# Mutating a nanobody against a Methylomonas DUF6985 protein

Our starting design was a nanobody modelled against a DUF6985 domain-containing protein from an unclassified Methylomonas. Every structure and effect on binding here came from prediction, and none was measured.

Target: MLEINQIRVDDDVLSSVINETFLSDSKKIDIFIEAERFDNIDAEVSRFLDAVNYFISHKEGIEKLVIDKAFEYYCDNVLTKKLLYEQVFEITIDPLSLAEEVGRLIRLVKIYIDLETDCPSNMGLSFDCYWDPEHGLGIKLRNLNECEIGGRYCFSIKSHE

Starting nanobody: QVQLVESGGRLVQTGGSLRLSCAASGDTFNINFTGWFRQAPGKEREFVAAIDLDDGYTYYADSVAGRFTISRDNAKNTVALQMNSLKPEDTAIYYCAAEVPEDDGEVTVYWGQGTQVTVSS

Predicted starting complex, target first:
């Protein structure tokens, strides 16, 4: 669980780093977390803690949603653009037999928290991904059943919903 | 089913600028991306720039990054390549390509006939 003294407060952002497994049973990774400030430090810190601790407590559910959505995106948007990805990045784009296999193609790097809402499940997840190292993959989480998908910065600090 | 026509290739001086255009016609609704490739005499065709027509993301080969800009005009079904700071090594036939997903999960790639760009010293 994240504690208040682990939150860095700057003029424009709150930030922290957690060390957790994500889409892997064995290796912990550093996950960078930040949120754009809005002008109420006490509420900001409280909401930041709530969101980070929500992520840690619901990690398994978030992983399942991420896998389902990333696999859907891969099939609909990556496999259908083989020439683009293979020629631009000199890689091979293959079908996946199981949805879980997409988890090896992405790596969570950063979480963006929306401090203007009192909803700890509202967060943007930013991933590096195998098929597009330039643009990555982004997933905006509303709750354990609803999300949006786009590029790694689509749900950055400037997303206020 | 898709026809691609390039235009704009010509002779230019080193350091000059040139704009290529690729016009798409036919069954254009399902084009997922449009890209530019080039082939110099005796060399293999190489990637230059691409635009993903679903999200608007652009991609550039390292050799042209910062000098070339790809853009689109959806109203005219055209994609343009603005080429600045041209070098003799940019001399090539430039081909427009588009990728269309098919019903069976395969993709079909369409190529234009090419437009010659020559950069003199």
């Amino acid at each position: 669980m994240l504690e208040i003294n682990q939150i860095r407060v700057d003029d424009d952002v709150l930030s922290s780093v957690i060390n957790e497994t994500f889409l892997s049973d064995s290796k912990k990774i550093d996950i960078f977390i930040e949120a754009e400030r809005f002008d109420n430090i006490d509420a900001e810190v409280s909401r930041f803690l709530d969101a980070v601790n929500y992520f840690i407590s619901h990690k398994e559910g978030i992983e399942k949603l991420v896998i389902d959505k990333a696999f859907e995106y891969y099939c609909d948007n990556v496999l259908t653009k083989k020439l683009l990805y293979e020629q631009v990045f000199e890689i091979t784009i293959d079908p996946l037999s199981l949805a879980e296999e997409v988890g090896r193609l992405i790596r969570l790097v950063k979480i963006y928290i929306d401090l203007e809402t009192d909803c700890p499940s509202n967060m943007g997840l930013s991933f590096d991904c195998y098929w597009d190292p330039e643009h990555g993959l982004g997933i905006k989480l509303r709750n354990l059943n609803e999300c949006e998908i786009g590029g790694r910065y689509c749900f950055s600090i400037k997303s206020h919903e | 089913q898709v026809q691609l026509v390039e235009s704009g290739g010509r002779l230019v001086q080193t350091g000059g600028s040139l704009r290529l255009s690729c016009a798409a016609s036919g069954d254009t609704f399902n084009i997922n991306f449009t890209g530019w490739f080039r082939q110099a005499p005796g060399k293999e065709r190489e990637f230059v720039a691409a635009i993903d027509l679903d999200d608007g993301y652009t991609y550039y080969a390292d050799s042209v990054a910062g000098r070339f800009t790809i853009s689109r005009d959806n109203a005219k079904n055209t994609v343009a390549l603005q080429m600045n700071s041209l070098k003799p090594e940019d001399t090539a036939i430039y081909y427009c390509a588009a990728e269309v997903p098919e019903d069976d999960g395969e993709v079909t790639v369409y190529w234009g006939q090419g437009t010659q760009v020559t950069v003199s010293s």

With each chain numbered sequentially, the nanobody sat over the target's T80 loop and the helix running from K82 to F89. Its N32, D52 and D54 surrounded target K81. Its F33, F37 and F47 lay along the helix, Y57 and Y59 reached toward target H135, and CDR3 covered target T80 through L83.

Each mutant was compared with the parent, the best design up to that point. Mutated positions always belong to the nanobody.

## Y57K

Y57, in CDR2, rested against target H135 and G151. The way I saw it, Y57K was a predicted loss for binding. The mutant could not be placed reliably, perhaps because a flexible, charged lysine replaced a broad ring poorly. The parent stayed.

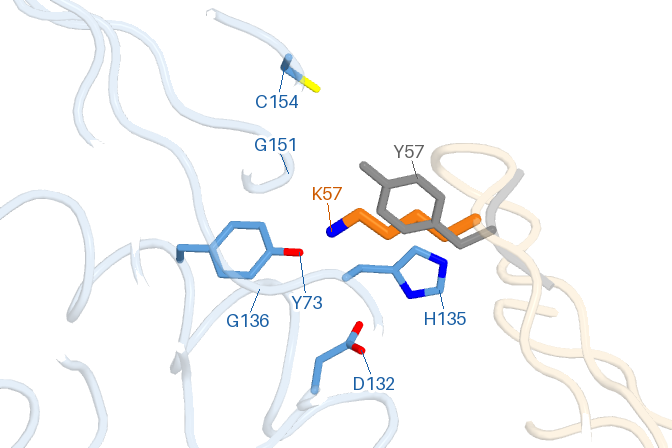
Y57K with target H135 and G151, showing the old side chain in gray, the new in orange and the target in blue. In every panel, a dashed line is a polar contact in that particular model; the text follows the consensus of the predictions, so the two can differ.

## D55N

D55, also in CDR2, only grazed target Y73. Scoring placed D55N above the parent in predicted binding. Asparagine grazed Y73 just as lightly, so the contacts offered no explanation, though shedding a charge in an acidic loop may have helped. D55N was carried forward.

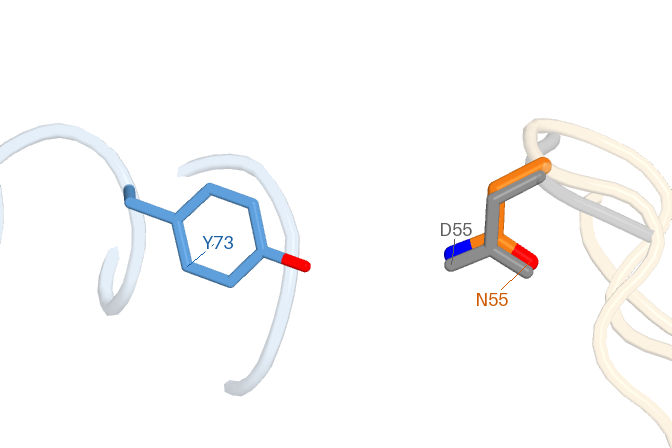
D55N beside target Y73.

## V107P

V107, in CDR3, leaned on target T80. Per the model, V107P probably boosted affinity. Proline met target K82 instead, as did nanobody E106, and nanobody E99 gained a hydrogen bond to the target's L84 backbone. Proline restricts the backbone and may have held CDR3 in a suitable shape. It joined D55N in the parent.

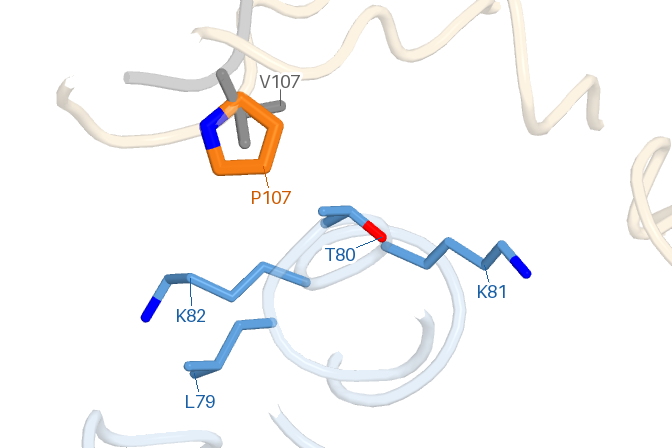
V107P with target L79 through K82.

## F33V+Y57H+P107L

F33, in CDR1, touched target L84. Y57 lay against target H135 and G151, hydrogen bonding to the G151 backbone, and P107 met target K82. I read this combination as a large predicted loss.

Valine touched target K81 and L84, and leucine touched T80 and K82, but histidine kept only H135. Nanobody P101 and E106 also lost their contacts. Smaller side chains at 33 and 57 or a looser CDR3 could each have contributed. None was kept.

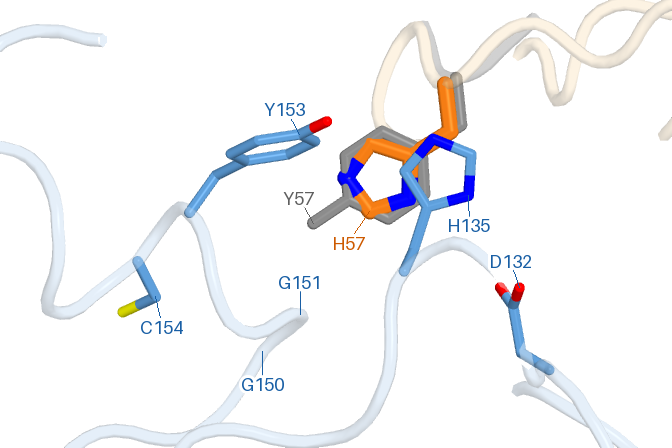
Y57H with target residues including H135 and G151.

## N32L

N32, in CDR1, touched target K81 and hydrogen bonded to the T80 backbone. In predicted binding, N32L came out about level with the parent. Leucine gave up the hydrogen bond but stayed against K81, suggesting that nonpolar contact served about as well. We kept asparagine.

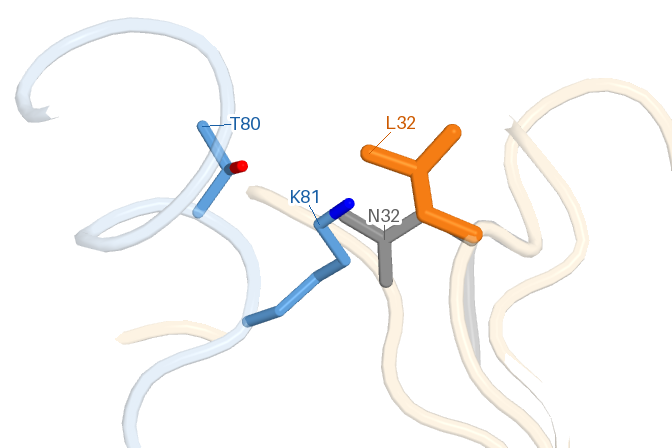
N32L with target T80 and K81.

## D52E

D52, in CDR2, formed a salt bridge with target K81 and also touched L84. According to the model, D52E sharply lowered affinity, and no dependable binding arrangement emerged. The charge was unchanged, so I suspected length: one extra methylene could have pushed the carboxylate out of position. Aspartate stayed.

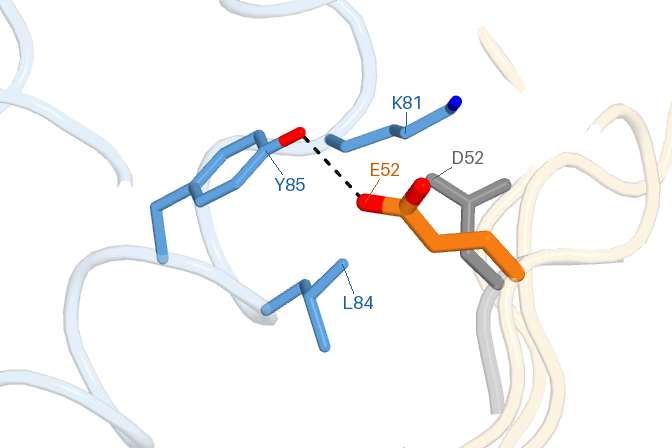
D52E with target K81, L84 and Y85.

## A50I+E99K+P101R

A50, in CDR2, just brushed target L84. In CDR3, E99 touched target K81 and L83 and hydrogen bonded to the backbone of K82, L83 and L84, while P101 rested on T80. As I saw it, this mutant was a major setback for predicted binding.

The model could not settle on a placement. New positive charges near target K81 and K82 may have been repelled, or isoleucine may have crowded L84; these causes could not be separated. The parent stood.

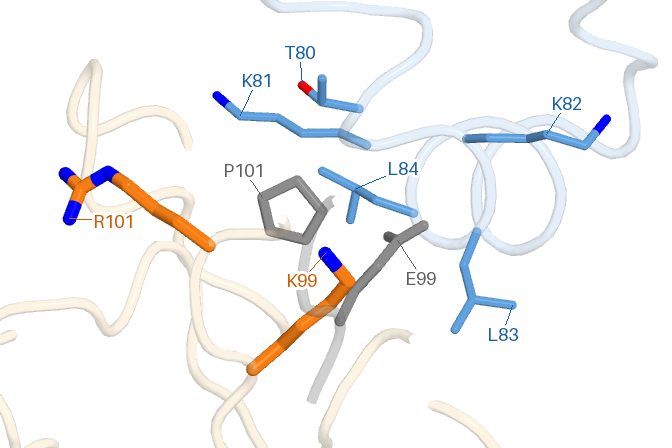
E99K and P101R with target T80 through L84.

## P101L

Here P101, the CDR3 residue resting on target T80, changed alone. Scoring put P101L below the parent in predicted binding. Leucine still touched T80, but nanobody N32 lost its hydrogen bond there. Nanobody D54 and Y59 lost some packing, while F33, F37 and E99 gained some. That reshuffling suggested a less favorable seating in this parent, so proline stayed.

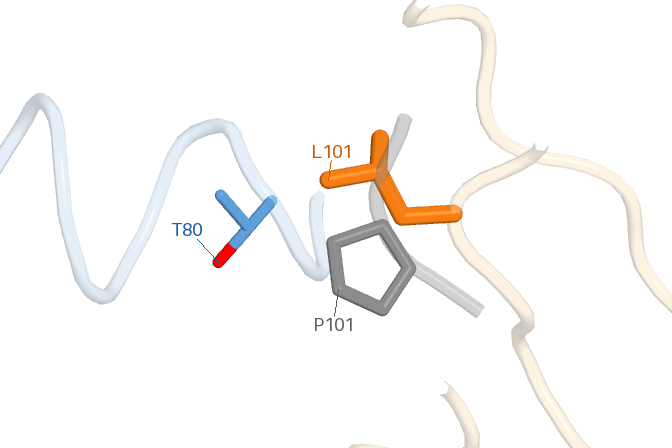
P101L beside target T80.

## V109L

V109, in CDR3, lay against target L83. Per the model, V109L probably left affinity about unchanged. Leucine contacted target L84 instead. Nanobody F33 and F37 gained contacts while Y59 and E106 lost some, plausibly an even trade. We stayed with the parent.

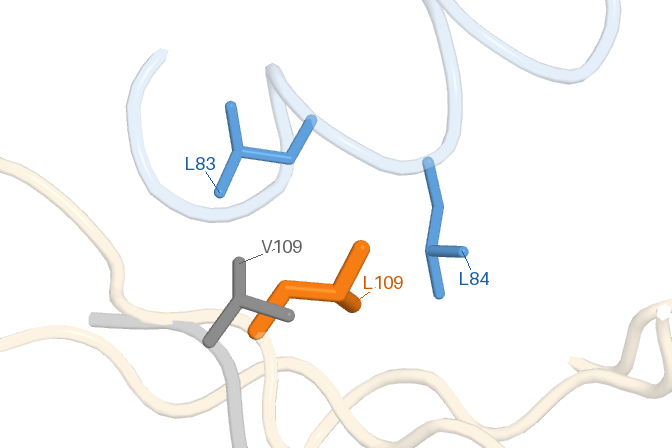
V109L with target L83 and L84.

## P107A

P107 had been sitting against target K82. To my eye, P107A was a predicted loss. Alanine only skimmed target T80, and nanobody E106 came away from K82. That fitted the idea that proline supplied both contact surface and loop shape, and we retained it.

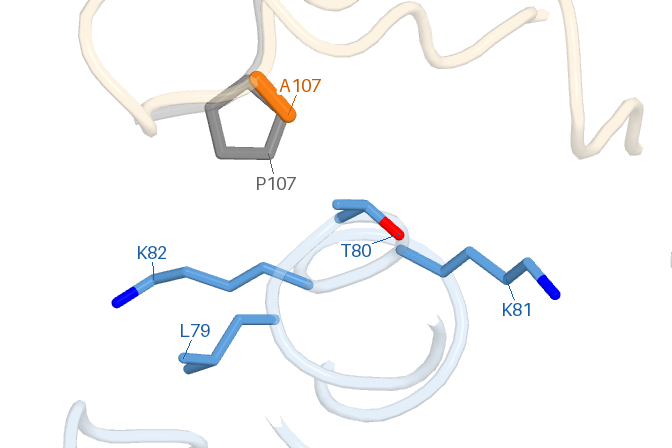
P107A with target L79 through K82.

## Y57H+Y59F+P107R

Y57 contacted target H135 and G151, and P107 contacted K82. Y59, in CDR2, nestled among target L84, V88, F89, D132 and H135, hydrogen bonding to D132. The combination fell far below the parent in predicted binding.

Histidine again lost target G151. Phenylalanine, lacking the hydroxyl, lost D132, and traded L84 for Y85. Arginine left K82 and hydrogen bonded to the T80 backbone. Losing the tyrosines' hydrogen bonds was a plausible cost, but no mutation could be singled out. The parent remained.

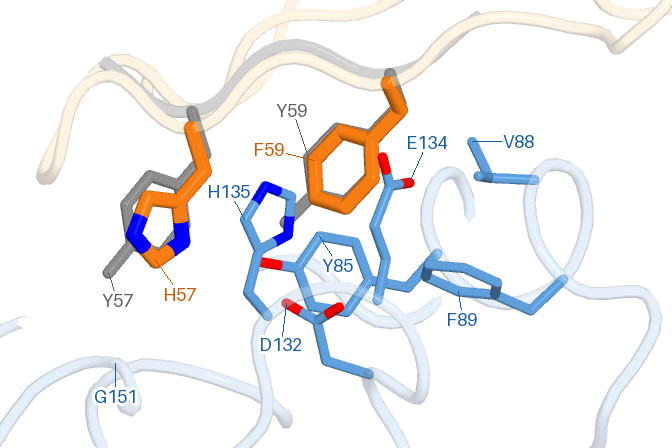
Y59F and Y57H with target residues including F89, D132, H135 and G151.

## D54Q

D54, in CDR2, made a salt bridge with target K81. The model indicated that D54Q made little difference to affinity. Glutamine hydrogen bonded to K81, with some repacking elsewhere. A neutral partner apparently sufficed, perhaps because nanobody D52 still supplied a charge. We kept D54.

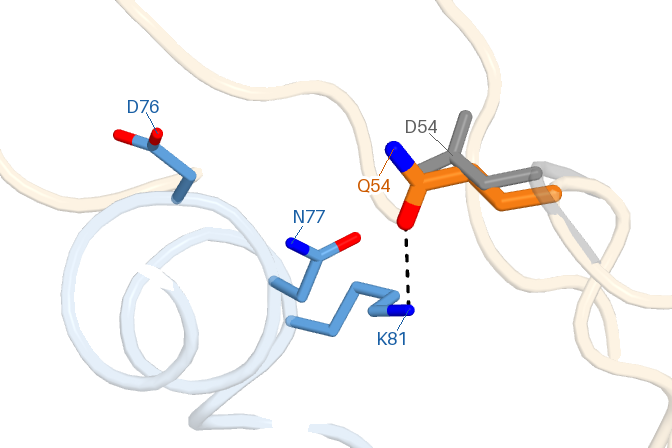
D54Q with target D76, N77 and K81.

## Y59W

Y59 spanned the target's helix and its D132 loop, hydrogen bonding to D132. In my reading, Y59W was a severe loss for predicted binding. Tryptophan reached target E134 and hydrogen bonded to H135, but gave up L84, V88 and the bond to D132. The larger ring seemed unable to bridge both surfaces as tyrosine had. Tyrosine stayed.

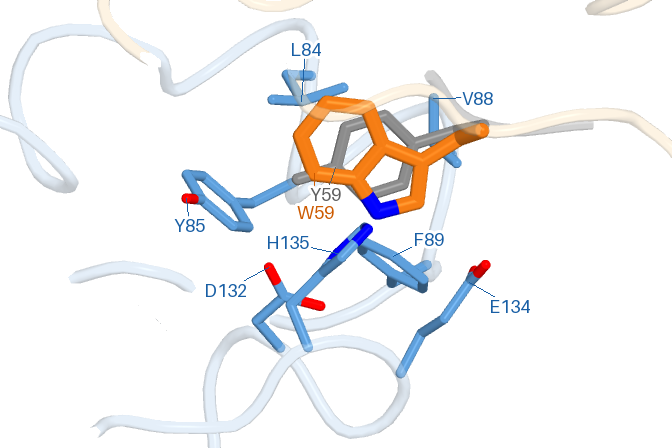
Y59W with target residues including L84, V88, D132 and H135.

## E99G+P101L+V109L

In CDR3, E99 hydrogen bonded to the target backbone from K82 to L84, P101 touched T80, and V109 touched L83. Scoring placed this mutant above the parent in predicted binding.

Glycine made no persistent contact, L101 stayed on target T80, and L109 only brushed L83 and Q87. Nanobody P107 gained target L83, while D54 and E106 lost some packing. These contacts did not readily explain the gain. Removing glutamate may have let the loop settle differently, or avoided the cost of burying a charge.

Alone, P101L had been unfavorable and V109L neutral, but E99G was never tried alone, so the credit belonged to the combination. All three were carried forward.

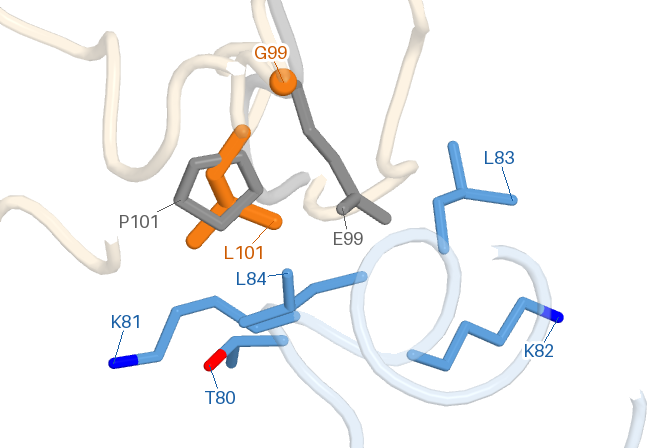
E99G and P101L with target T80 through L84.

## F33I

F33 lay across target L83 and L84. Per the model, F33I greatly lowered affinity. The nanobody shifted, and isoleucine met target L84, Y85 and F89. Nanobody D52 gained a hydrogen bond to Y85, but both it and Y59 lost L84. A branched side chain apparently could not seat the helix as the flat ring had. Phenylalanine stayed.

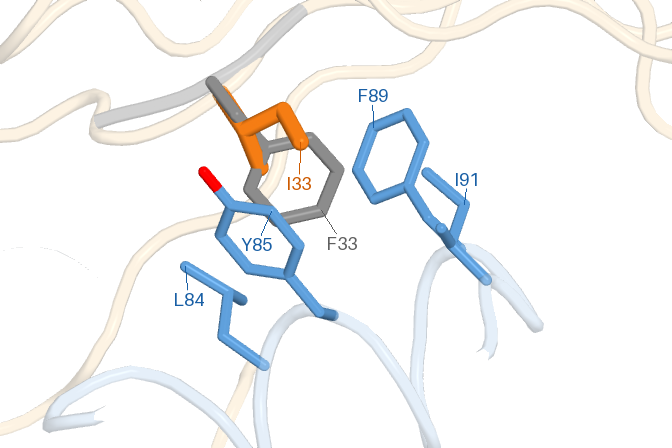
F33I with target L84, Y85, F89 and I91, the old nanobody overlaid on the new pose.

## What this target asked of a binder

The best design overall carried D55N+E99G+P101L+V107P+V109L. Its predicted binding was far better than the start's, and its interface was modelled with confidence.

Final nanobody: QVQLVESGGRLVQTGGSLRLSCAASGDTFNINFTGWFRQAPGKEREFVAAIDLDNGYTYYADSVAGRFTISRDNAKNTVALQMNSLKPEDTAIYYCAAGVLEDDGEPTLYWGQGTQVTVSS

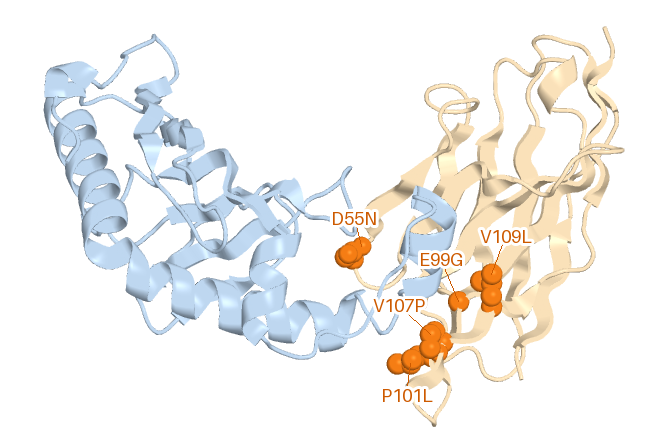
The final complex, with the target pale blue, the nanobody pale orange and side chains differing from the start as orange spheres.

The predictions favored aromatic side chains at the heart of the interface: nanobody F33 over target L83 and L84, Y57 against H135 and G151, and Y59 bridging the helix and D132. Framework F37 and F47 also met the helix, at target Q87 and V88, but were never varied.

Around target K81, they favored a short acid at nanobody position 52, while tolerating leucine at 32 and glutamine at 54. At the edge, they preferred neutral asparagine at 55. In CDR3, they favored proline at 107 against target K82 and L83, with G99, L101 and L109 taken together.

They argued against lengthening D52, replacing F33 with a branched side chain, enlarging Y59 or shrinking P107. Every mutant that added lysine or arginine also fared worse, though only Y57K tested that alone. Above all, the predictions favored keeping the aromatics and D52 in place while reshaping CDR3 around them.